# Mutating a nanobody against 6-carboxy-5,6,7,8-tetrahydropterin synthase

The target is 6-carboxy-5,6,7,8-tetrahydropterin synthase from Macrococcus.

Target sequence: MNPLEHIQQPQQTSYYQKDILLNLSFTFTTTNRIFFPKGKHKDLFNHNYKFDLSIKSPVDTYGLAIDFYQIERDYNEKIAPQLNAPILNESLPEMNTTVENIAYFIWEQFENILDQTSTVQTLTLYETAHHSVSLNKDMMQ

Starting nanobody, numbered sequentially along the chain: QLQLVESGGGLVQAGGSMRLSCAASRNILLNILGWHRQAPGKQRELVAKIGLFTTDYADSVKGRFTISRDNTKNTVYLQMNSLKVEDTAVYYCAARSLSTKEVYWGQGTQVTVSS

The two are predicted to dock like this:
């Protein structure tokens, strides 16, 4: 028995239609070699990354911004396979896979999959609980 | 106030090659750059785009066209090989901001492929 069966569509048709920030969090696990000057490197094995993402979206006449689940599906289909790979150096385009460059890569990927009405506002990528980098739209101008 | 100026267009025989260049008035590092084309009586279509990390091509040009960028010269290129009559169009350079989605367009350059 559905306890919501008596709920009818609201009669109200006037809502605020200002832009809003959607906040999402994602994790990925990979193995990554990071290169430093003079032929040095650091290896991270089965390393857990986390990132937080803010997206500015319009709100429509139903009071809806872009769908969180659609963003998550697009991430899982188009971005996550490159990040959640056995070896990050092999799955990403040729680059030094520093936390900084991974953050730039993630930013570009989301901007490529979001529609014309929605923009990435901030991205914070955690390499560890204590070490993270952040990008915002002013930095990406 | 990003200005884009295309060059390199002209007349070429089918099977030939041509390279388009697009010079930007300022730094383009944080832009997704692209080439679009518009044939007579048709809508403008994406041909190729290039970010810092990724490239993408229309199916009709894959294997024949190559987009590239030189960030030190603020220039994007389109190398067009194995040209077909169907490639005849005005080619437009475009730059899209990664932060605002604003798109800047060049004035276009004509490419004509004769049989």
């Amino acid at each position: 028995m559905n306890p919501l069966e008596h709920i009818q569509q609201p009669q109200q048709t006037s809502y605020y239609q200002k832009d809003i920030l959607l906040n999402l969090s994602f994790t990925f696990t990979t193995t990554n070699r990071i290169f430093f000057p003079k032929g040095k490197h650091k290896d991270l094995f089965n390393h857990n990354y986390k990132f937080d993402l803010s997206i500015k979206s319009p709100v429509d006449t139903y009071g809806l911004a872009i769908d969180f689940y659609q963003i998550e599906r697009d991430y899982n289909e188009k971005i996550a396979p490159q990040l959640n790979a056995p070896i990050l150096n092999e799955s990403l385009p040729e680059m030094n896979t520093t936390v900084e460059n991974i953050a730039y890569f993630i930013w570009e990927q989301f901007e490529n999959i979001l529609d014309q009405t929605s923009t990435v506002q901030t991205l914070t990528l955690y390499e560890t609980a204590h070490h993270s980098v952040s990008l915002n739209k002013d930095m990406m101008q | 106030q990003l200005q884009l100026v295309e060059s390199g267009g002209g007349l070429v025989q089918a099977g030939g090659s041509m390279r388009l260049s697009c010079a930007a008035s300022r730094n383009i590092l944080l832009n997704i750059l692209g080439w679009h084309r518009q044939a007579p009586g048709k809508q403008r279509e994406l041909v190729a785009k290039i970010g810092l990390f990724t490239t993408d091509y229309a199916d009709s040009v894959k294997g024949r066209f190559t987009i590239s960028r030189d960030n030190t010269k603020n220039t994007v290129y389109l190398q067009m090989n194995s040209l077909k009559v169907e490639d005849t169009a005005v080619y437009y350079c475009a730059a899209r901001s990664l932060s605002t989605k604003e798109v800047y367009w060049g004035q276009g350059t004509q490419v004509t492929v004769s049989s």

All structures and binding effects here are computed predictions, and none is an experimental measurement.

## CDR1 and CDR3 beside the target's C-terminus

Step 1. Leu30→Asn + Asn31→His in the binder gives looser predicted binding than the starting design, which remains the baseline. In CDR1, Leu30 rests on the target's terminal Met140 and Gln141, while Asn31 has no lasting contact. The variant cannot be placed reliably on the target. Losing a nonpolar partner for the methionine is a plausible cause, but the two mutations cannot be separated.

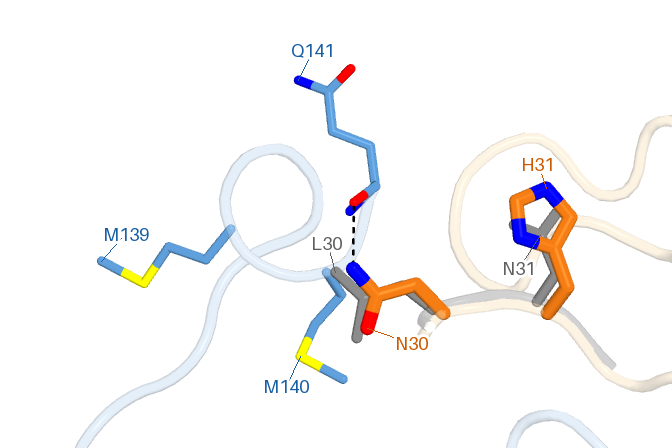
Leu30→Asn + Asn31→His beside target Met139, Met140 and Gln141, with old side chains gray, new ones orange and target residues blue. The close-ups each come from a single predicted structure, whose polar contacts are dashed; a bond that most other predictions lack is treated as absent in the text.

Step 2. The Leu98→Ala variant is predicted to be a worse binder than the baseline. Leu98 in CDR3 lies against target Glu108 and Glu111 and makes a backbone hydrogen bond to target Trp107. No dependable pose emerges with alanine, which is probably too short to cover the glutamates' methylene groups. Leucine stays.

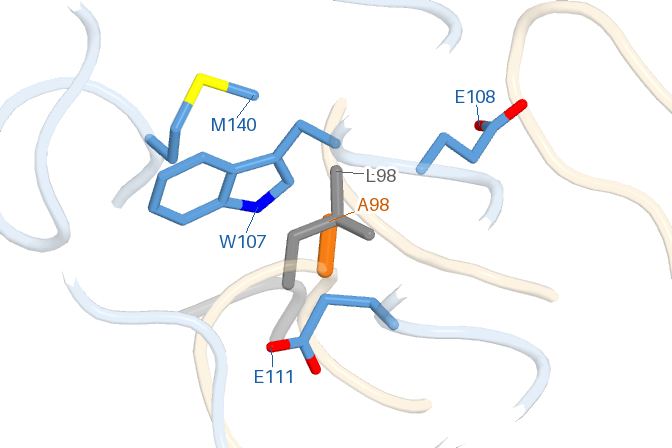
Leu98→Ala with target Trp107, Glu108, Glu111 and Met140.

Step 3. In this binder, Ser99→Asp reduces predicted binding and is dropped. Serine fits against target Lys137 and Met140. One might expect aspartate to pair with the lysine, but the variant has no well-defined bound position to support that idea. A larger, charged group may sit badly beside the methionine.

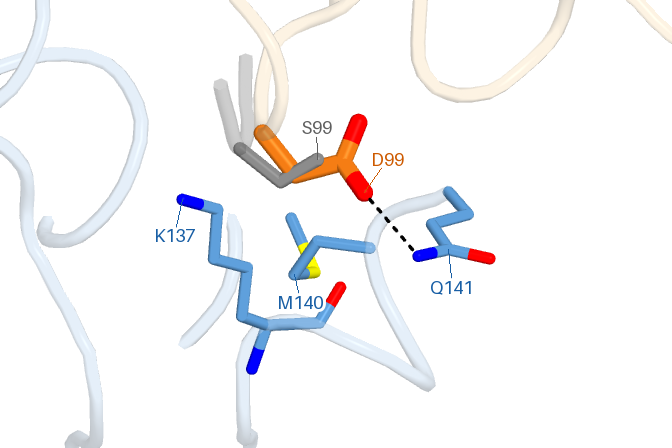
Ser99→Asp with target Lys137, Met140 and Gln141.

Step 4. Ser99→Thr, compared with the baseline, produces looser modelled binding. Again the pose is uncertain. Threonine keeps the hydroxyl and adds only a methyl branch, so together with aspartate it suggests limited room against target Lys137 and Met140, whatever the charge. The baseline keeps serine.

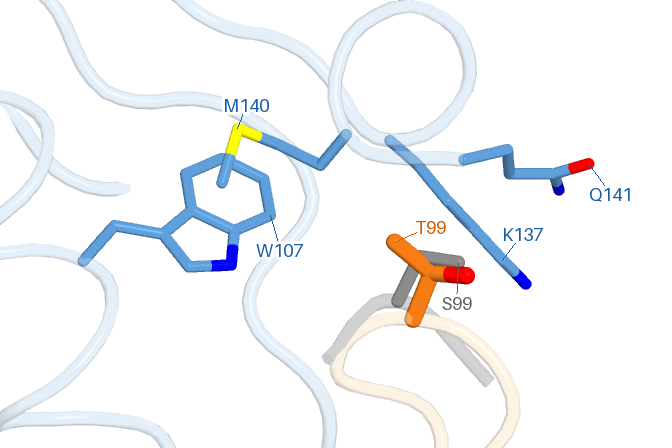
Ser99→Thr with target Trp107, Lys137, Met140 and Gln141.

## CDR2 and its neighbours along the Glu108 helix

Step 5. The Leu30→Phe + Thr54→Ile variant is predicted to be a far better binder and becomes the baseline. Phe30 covers target Met140 and Gln141, as leucine did. Ile54 keeps the backbone hydrogen bond to target Glu108 but trades threonine's side-chain hydrogen bond for packing against Glu108 and Asn112. Binder Lys49 also gains a hydrogen bond to that asparagine. More nonpolar coverage probably helps, though neither mutation can be credited alone.

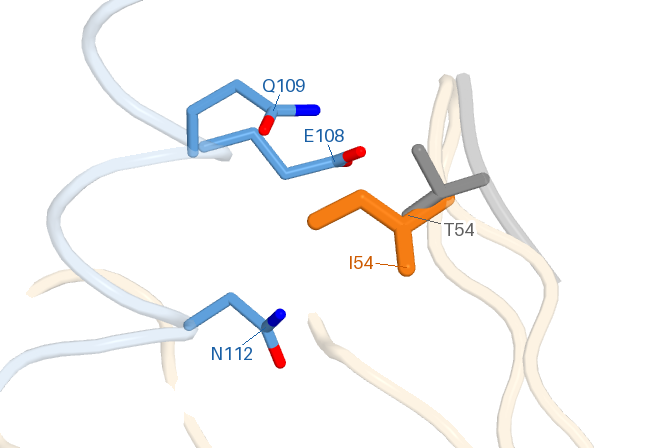
Thr54→Ile with target Glu108, Gln109 and Asn112.

Step 6. Phe53→Tyr leaves predicted binding about the same, so the baseline keeps phenylalanine. Either ring sits among target Met95, Tyr104, Phe105 and Glu108, with a backbone hydrogen bond to Glu108. Tyrosine also reaches target Pro93, to no evident benefit. This largely hydrophobic patch seems to accept both aromatics.

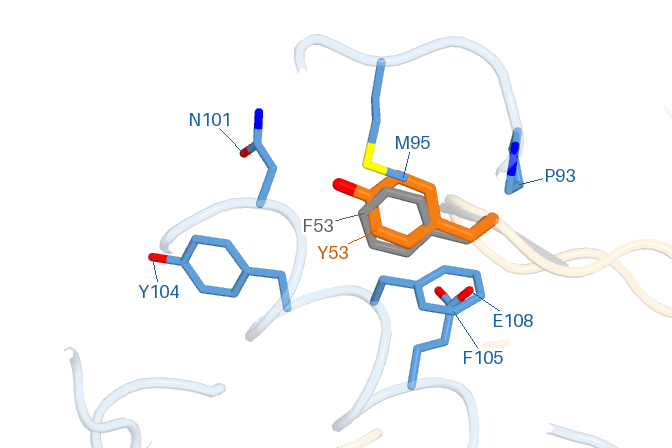
Phe53→Tyr among target Pro93, Met95, Tyr104, Phe105 and Glu108.

Step 7. Gly51→Asn produces far looser predicted binding than the baseline and is discarded. Glycine only grazes target Glu108, but binder residues 52 to 54 all make backbone hydrogen bonds to that glutamate. The variant has no trustworthy pose. A side chain here may crowd the helix or disturb a loop conformation that glycine permits.

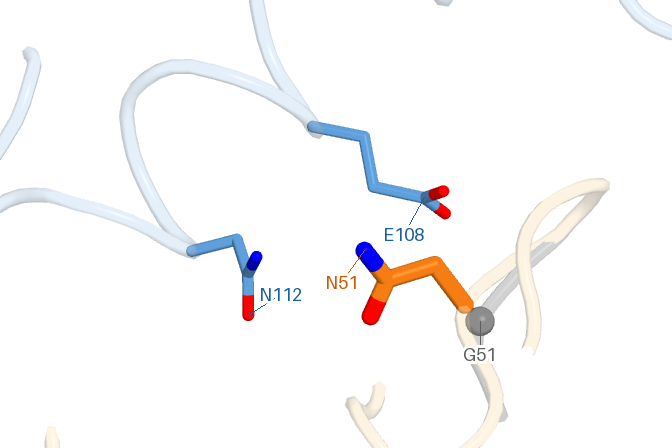
Gly51→Asn, laid onto the earlier design's pose, with target Glu108 and Asn112.

Step 8. The Asp56→Glu variant is a better binder than the baseline in the prediction, and it is carried forward. Aspartate has no persistent contact, whereas glutamate hydrogen-bonds to target Asn112. Since the charge is unchanged, the likely benefit is reach: an extra methylene brings the carboxylate to the amide.

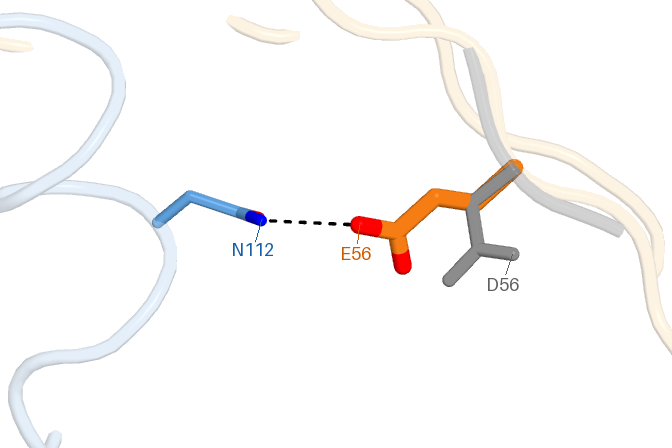
Asp56→Glu with target Asn112.

Step 9. In this binder, Ile32→Asn + Ser99→Tyr sharply reduces predicted binding, and neither is kept. In the baseline, Ile32 leans on target Asn112 and Ser99 on target Lys137 and Met140. The variant finds no convincing placement. Tyrosine could overfill an apparently tight site, and asparagine gives up a nonpolar surface, so either or both may be responsible.

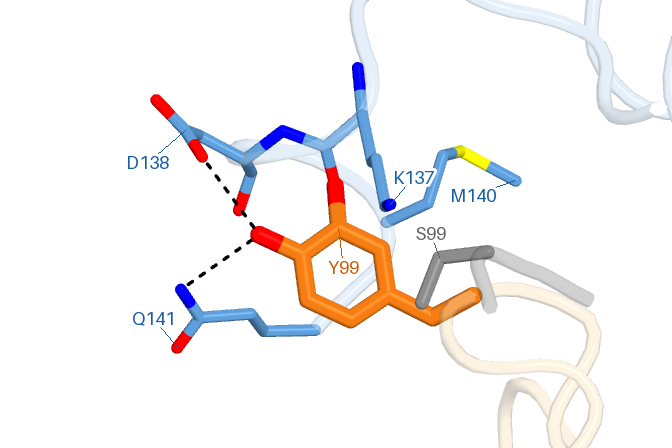
Ser99→Tyr with target Lys137, Asp138, Met140 and Gln141.

Step 10. Gly51→Asn, now on the baseline carrying Glu56, again produces far looser computed binding. Glycine's glancing contact with target Glu108 once more gives way to an uncertain pose. The repeat strengthens the inference that this position needs glycine's small size or backbone freedom, and glycine stays.

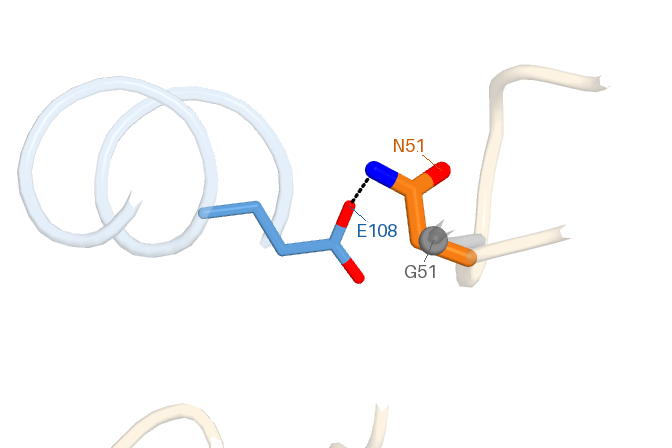
Gly51→Asn with target Glu108.

Step 11. The Glu56→Arg variant is expected to be a worse binder than the baseline, which retains glutamate. The hydrogen bond to target Asn112 disappears, and arginine merely brushes that residue. Length alone is evidently not enough: the site seems to prefer a hydrogen-bond acceptor at glutamate's distance, and arginine's side chain is a donor.

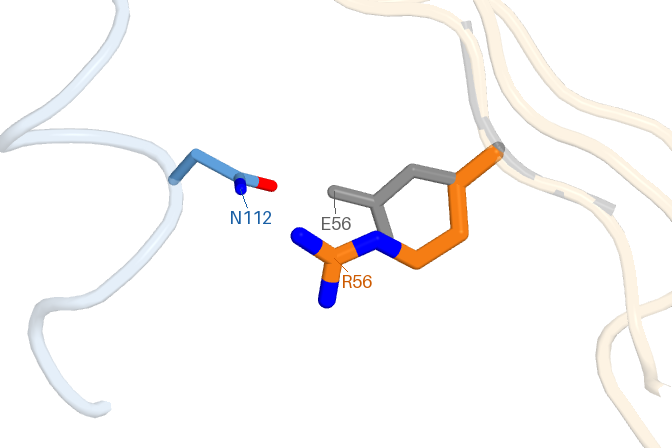
Glu56→Arg with target Asn112.

## Packing around target Trp107 and Met140

Step 12. Leu98→Phe greatly reduces modelled binding and is set aside. The ring still meets target Glu108 and Glu111 and adds packing on Trp107 and Met140. However, the backbone hydrogen bond to Trp107 goes, and binder Ser99 loses its contacts with target Lys137 and Met140. The bulkier side chain appears to lever CDR3 out of position, costing more than its new contacts return.

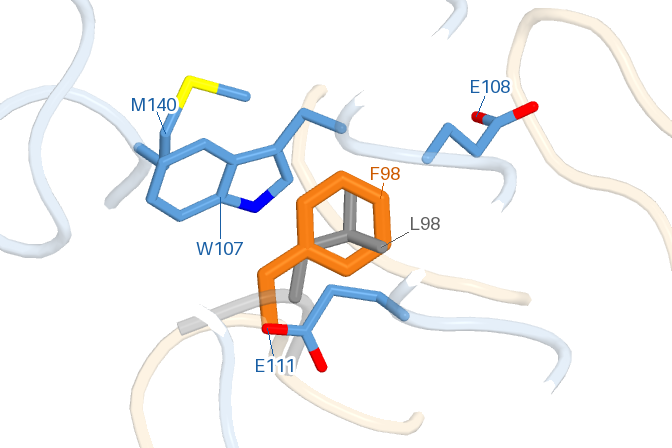
Leu98→Phe with target Trp107, Glu108, Glu111 and Met140.

Step 13. Phe30→Asn + Glu56→Tyr produces far looser predicted binding, so the baseline stands. Asn30 touches target Gln141 and hydrogen-bonds to its backbone but abandons Met140, while Tyr56 loses the bond to target Asn112 and finds no stable substitute. Elsewhere, binder Arg96 gains a salt bridge to target Glu111, and binder Lys101 shifts a hydrogen bond from the backbone of target Leu114 to that of Ser118. These polar gains apparently fail to offset the losses, whose separate costs are unknown.

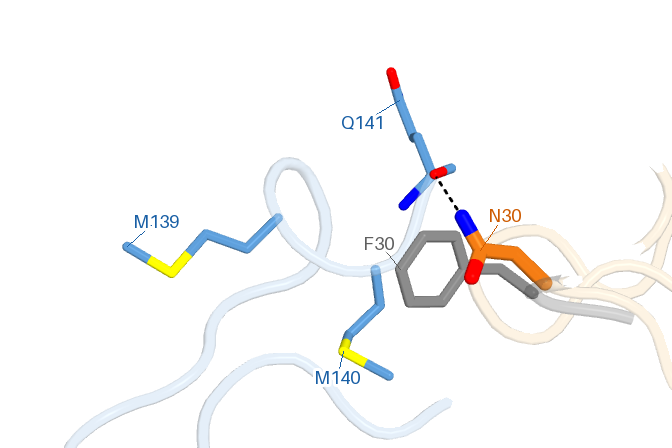
Phe30→Asn with target Met139, Met140 and Gln141.

## The Phe105 patch and the C-terminal edge

Step 14. The Phe53→Tyr variant, this time with Glu56 present, is predicted to be a better binder and becomes the baseline. Tyrosine preserves the packing on target Met95, Tyr104, Phe105 and Glu108, along with the backbone hydrogen bond. Here it is phenylalanine that touches target Pro93 and tyrosine that does not, the reverse of step 6. The contacts do not explain the gain.

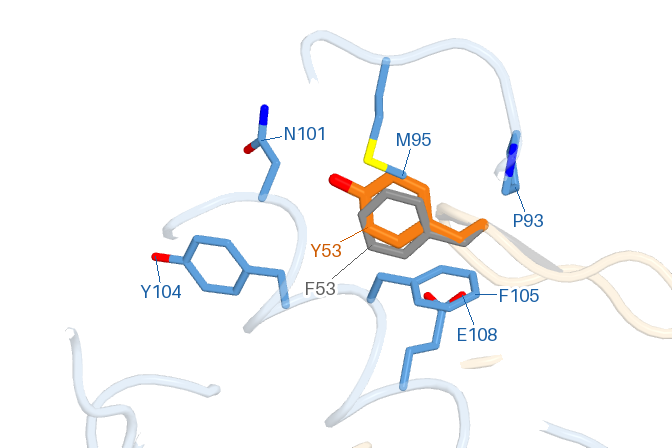
Phe53→Tyr among target Pro93, Met95, Tyr104, Phe105 and Glu108.

Step 15. In this binder, Phe30→Tyr + Leu98→Asn strongly reduces predicted binding and is not retained. Tyr30 loses steady contact with target Met140 and Gln141. Asn98 keeps the backbone hydrogen bond to target Trp107 and packing on Glu108 but no longer covers Glu111. Binder Lys101 picks up a contact with target Gln116. Thinner packing in both loops is the likely cost, though it cannot be divided between the mutations.

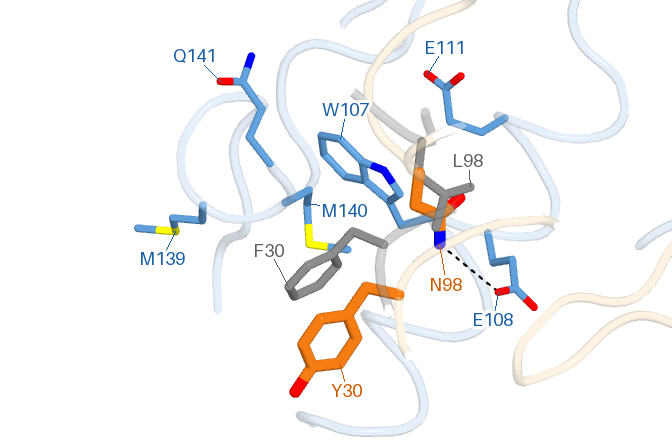
Phe30→Tyr + Leu98→Asn with target Trp107, Glu108, Glu111, Met140 and Gln141.

Step 16. Tyr53→Lys, compared with the baseline, produces far looser computed binding. Tyrosine lies against target Met95, Tyr104, Phe105 and Glu108, whereas the lysine variant cannot be positioned with confidence. Even with a glutamate nearby, a flexible charged chain seems a poor replacement for a ring on this hydrophobic surface. Tyrosine stays.

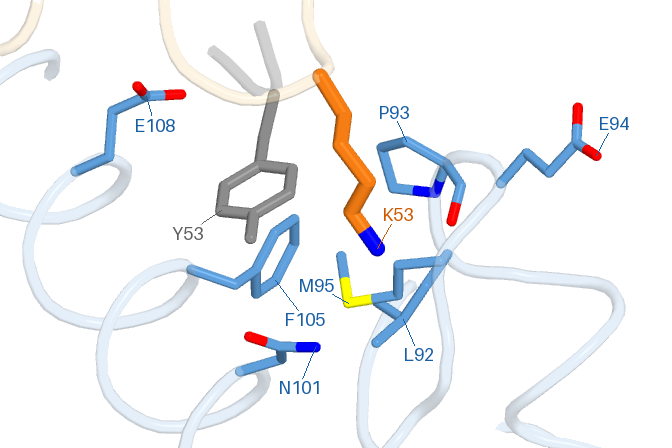
Tyr53→Lys, laid onto the earlier design's pose, with target Pro93, Glu94, Met95, Phe105 and Glu108.

Step 17. The Phe30→Trp variant is predicted to be a worse binder than the baseline and is dropped. Both rings contact target Met140 and Gln141, so no lost partner accounts for the difference. The larger indole may simply fit less well.

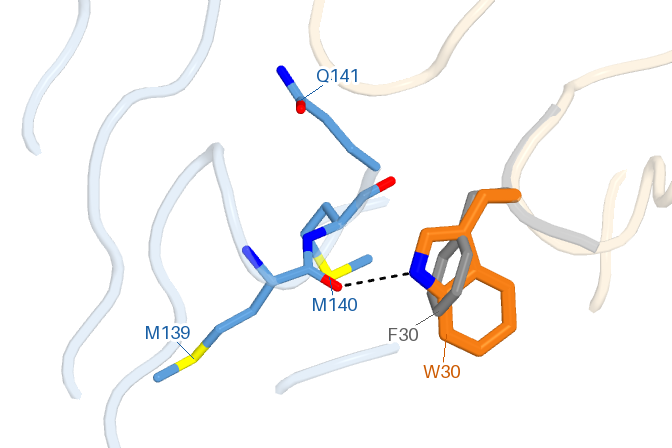
Phe30→Trp with target Met139, Met140 and Gln141.

## The whole interface

The best design of the series carries Leu30→Phe + Phe53→Tyr + Thr54→Ile + Asp56→Glu. It is predicted to bind far better than the start, and its interface is modelled with confidence.

Final sequence: QLQLVESGGGLVQAGGSMRLSCAASRNILFNILGWHRQAPGKQRELVAKIGLYITEYADSVKGRFTISRDNTKNTVYLQMNSLKVEDTAVYYCAARSLSTKEVYWGQGTQVTVSS

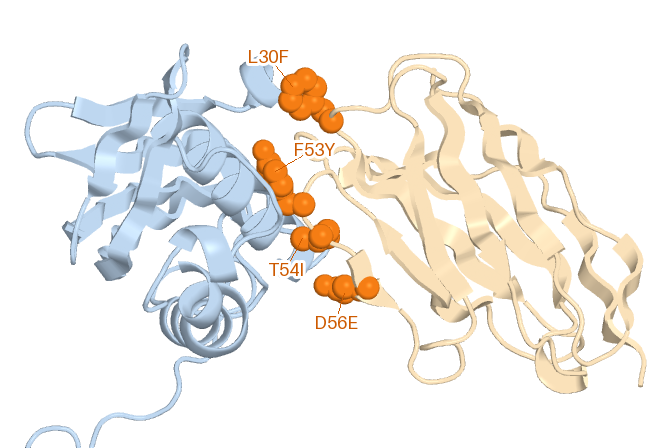
The final complex, with the target pale blue, the binder pale orange and side chains that differ from the start as orange spheres.

The predictions favor a binder centred on the target helix running through Tyr104, Glu108 and Asn112. CDR2 holds target Glu108 through backbone hydrogen bonds from residues 52 to 54, preceded by glycine at 51. Binder position 53 prefers an aromatic ring, with tyrosine matching or bettering phenylalanine, and position 56 prefers glutamate, which reaches target Asn112 alongside binder Ile32 and Lys49. Isoleucine at 54 and phenylalanine at 30, the latter over target Met140, are favored as a pair.

In CDR3, the predictions favor leucine at 98 and a small serine at 99. Binder Arg96 and Lys101 supply polar contacts around target Glu111, although neither is varied here.

The substitutions to avoid in the binder, by these predictions, are asparagine at 51, lysine at 53, arginine at 56, tryptophan at 30, a much smaller or bulkier residue at 98, and enlarging 99. Polar replacements at 30, 32 and 98 also look unfavorable, though they appear only in combination. Added contacts seem to pay only when the existing packing and backbone hydrogen bonds survive.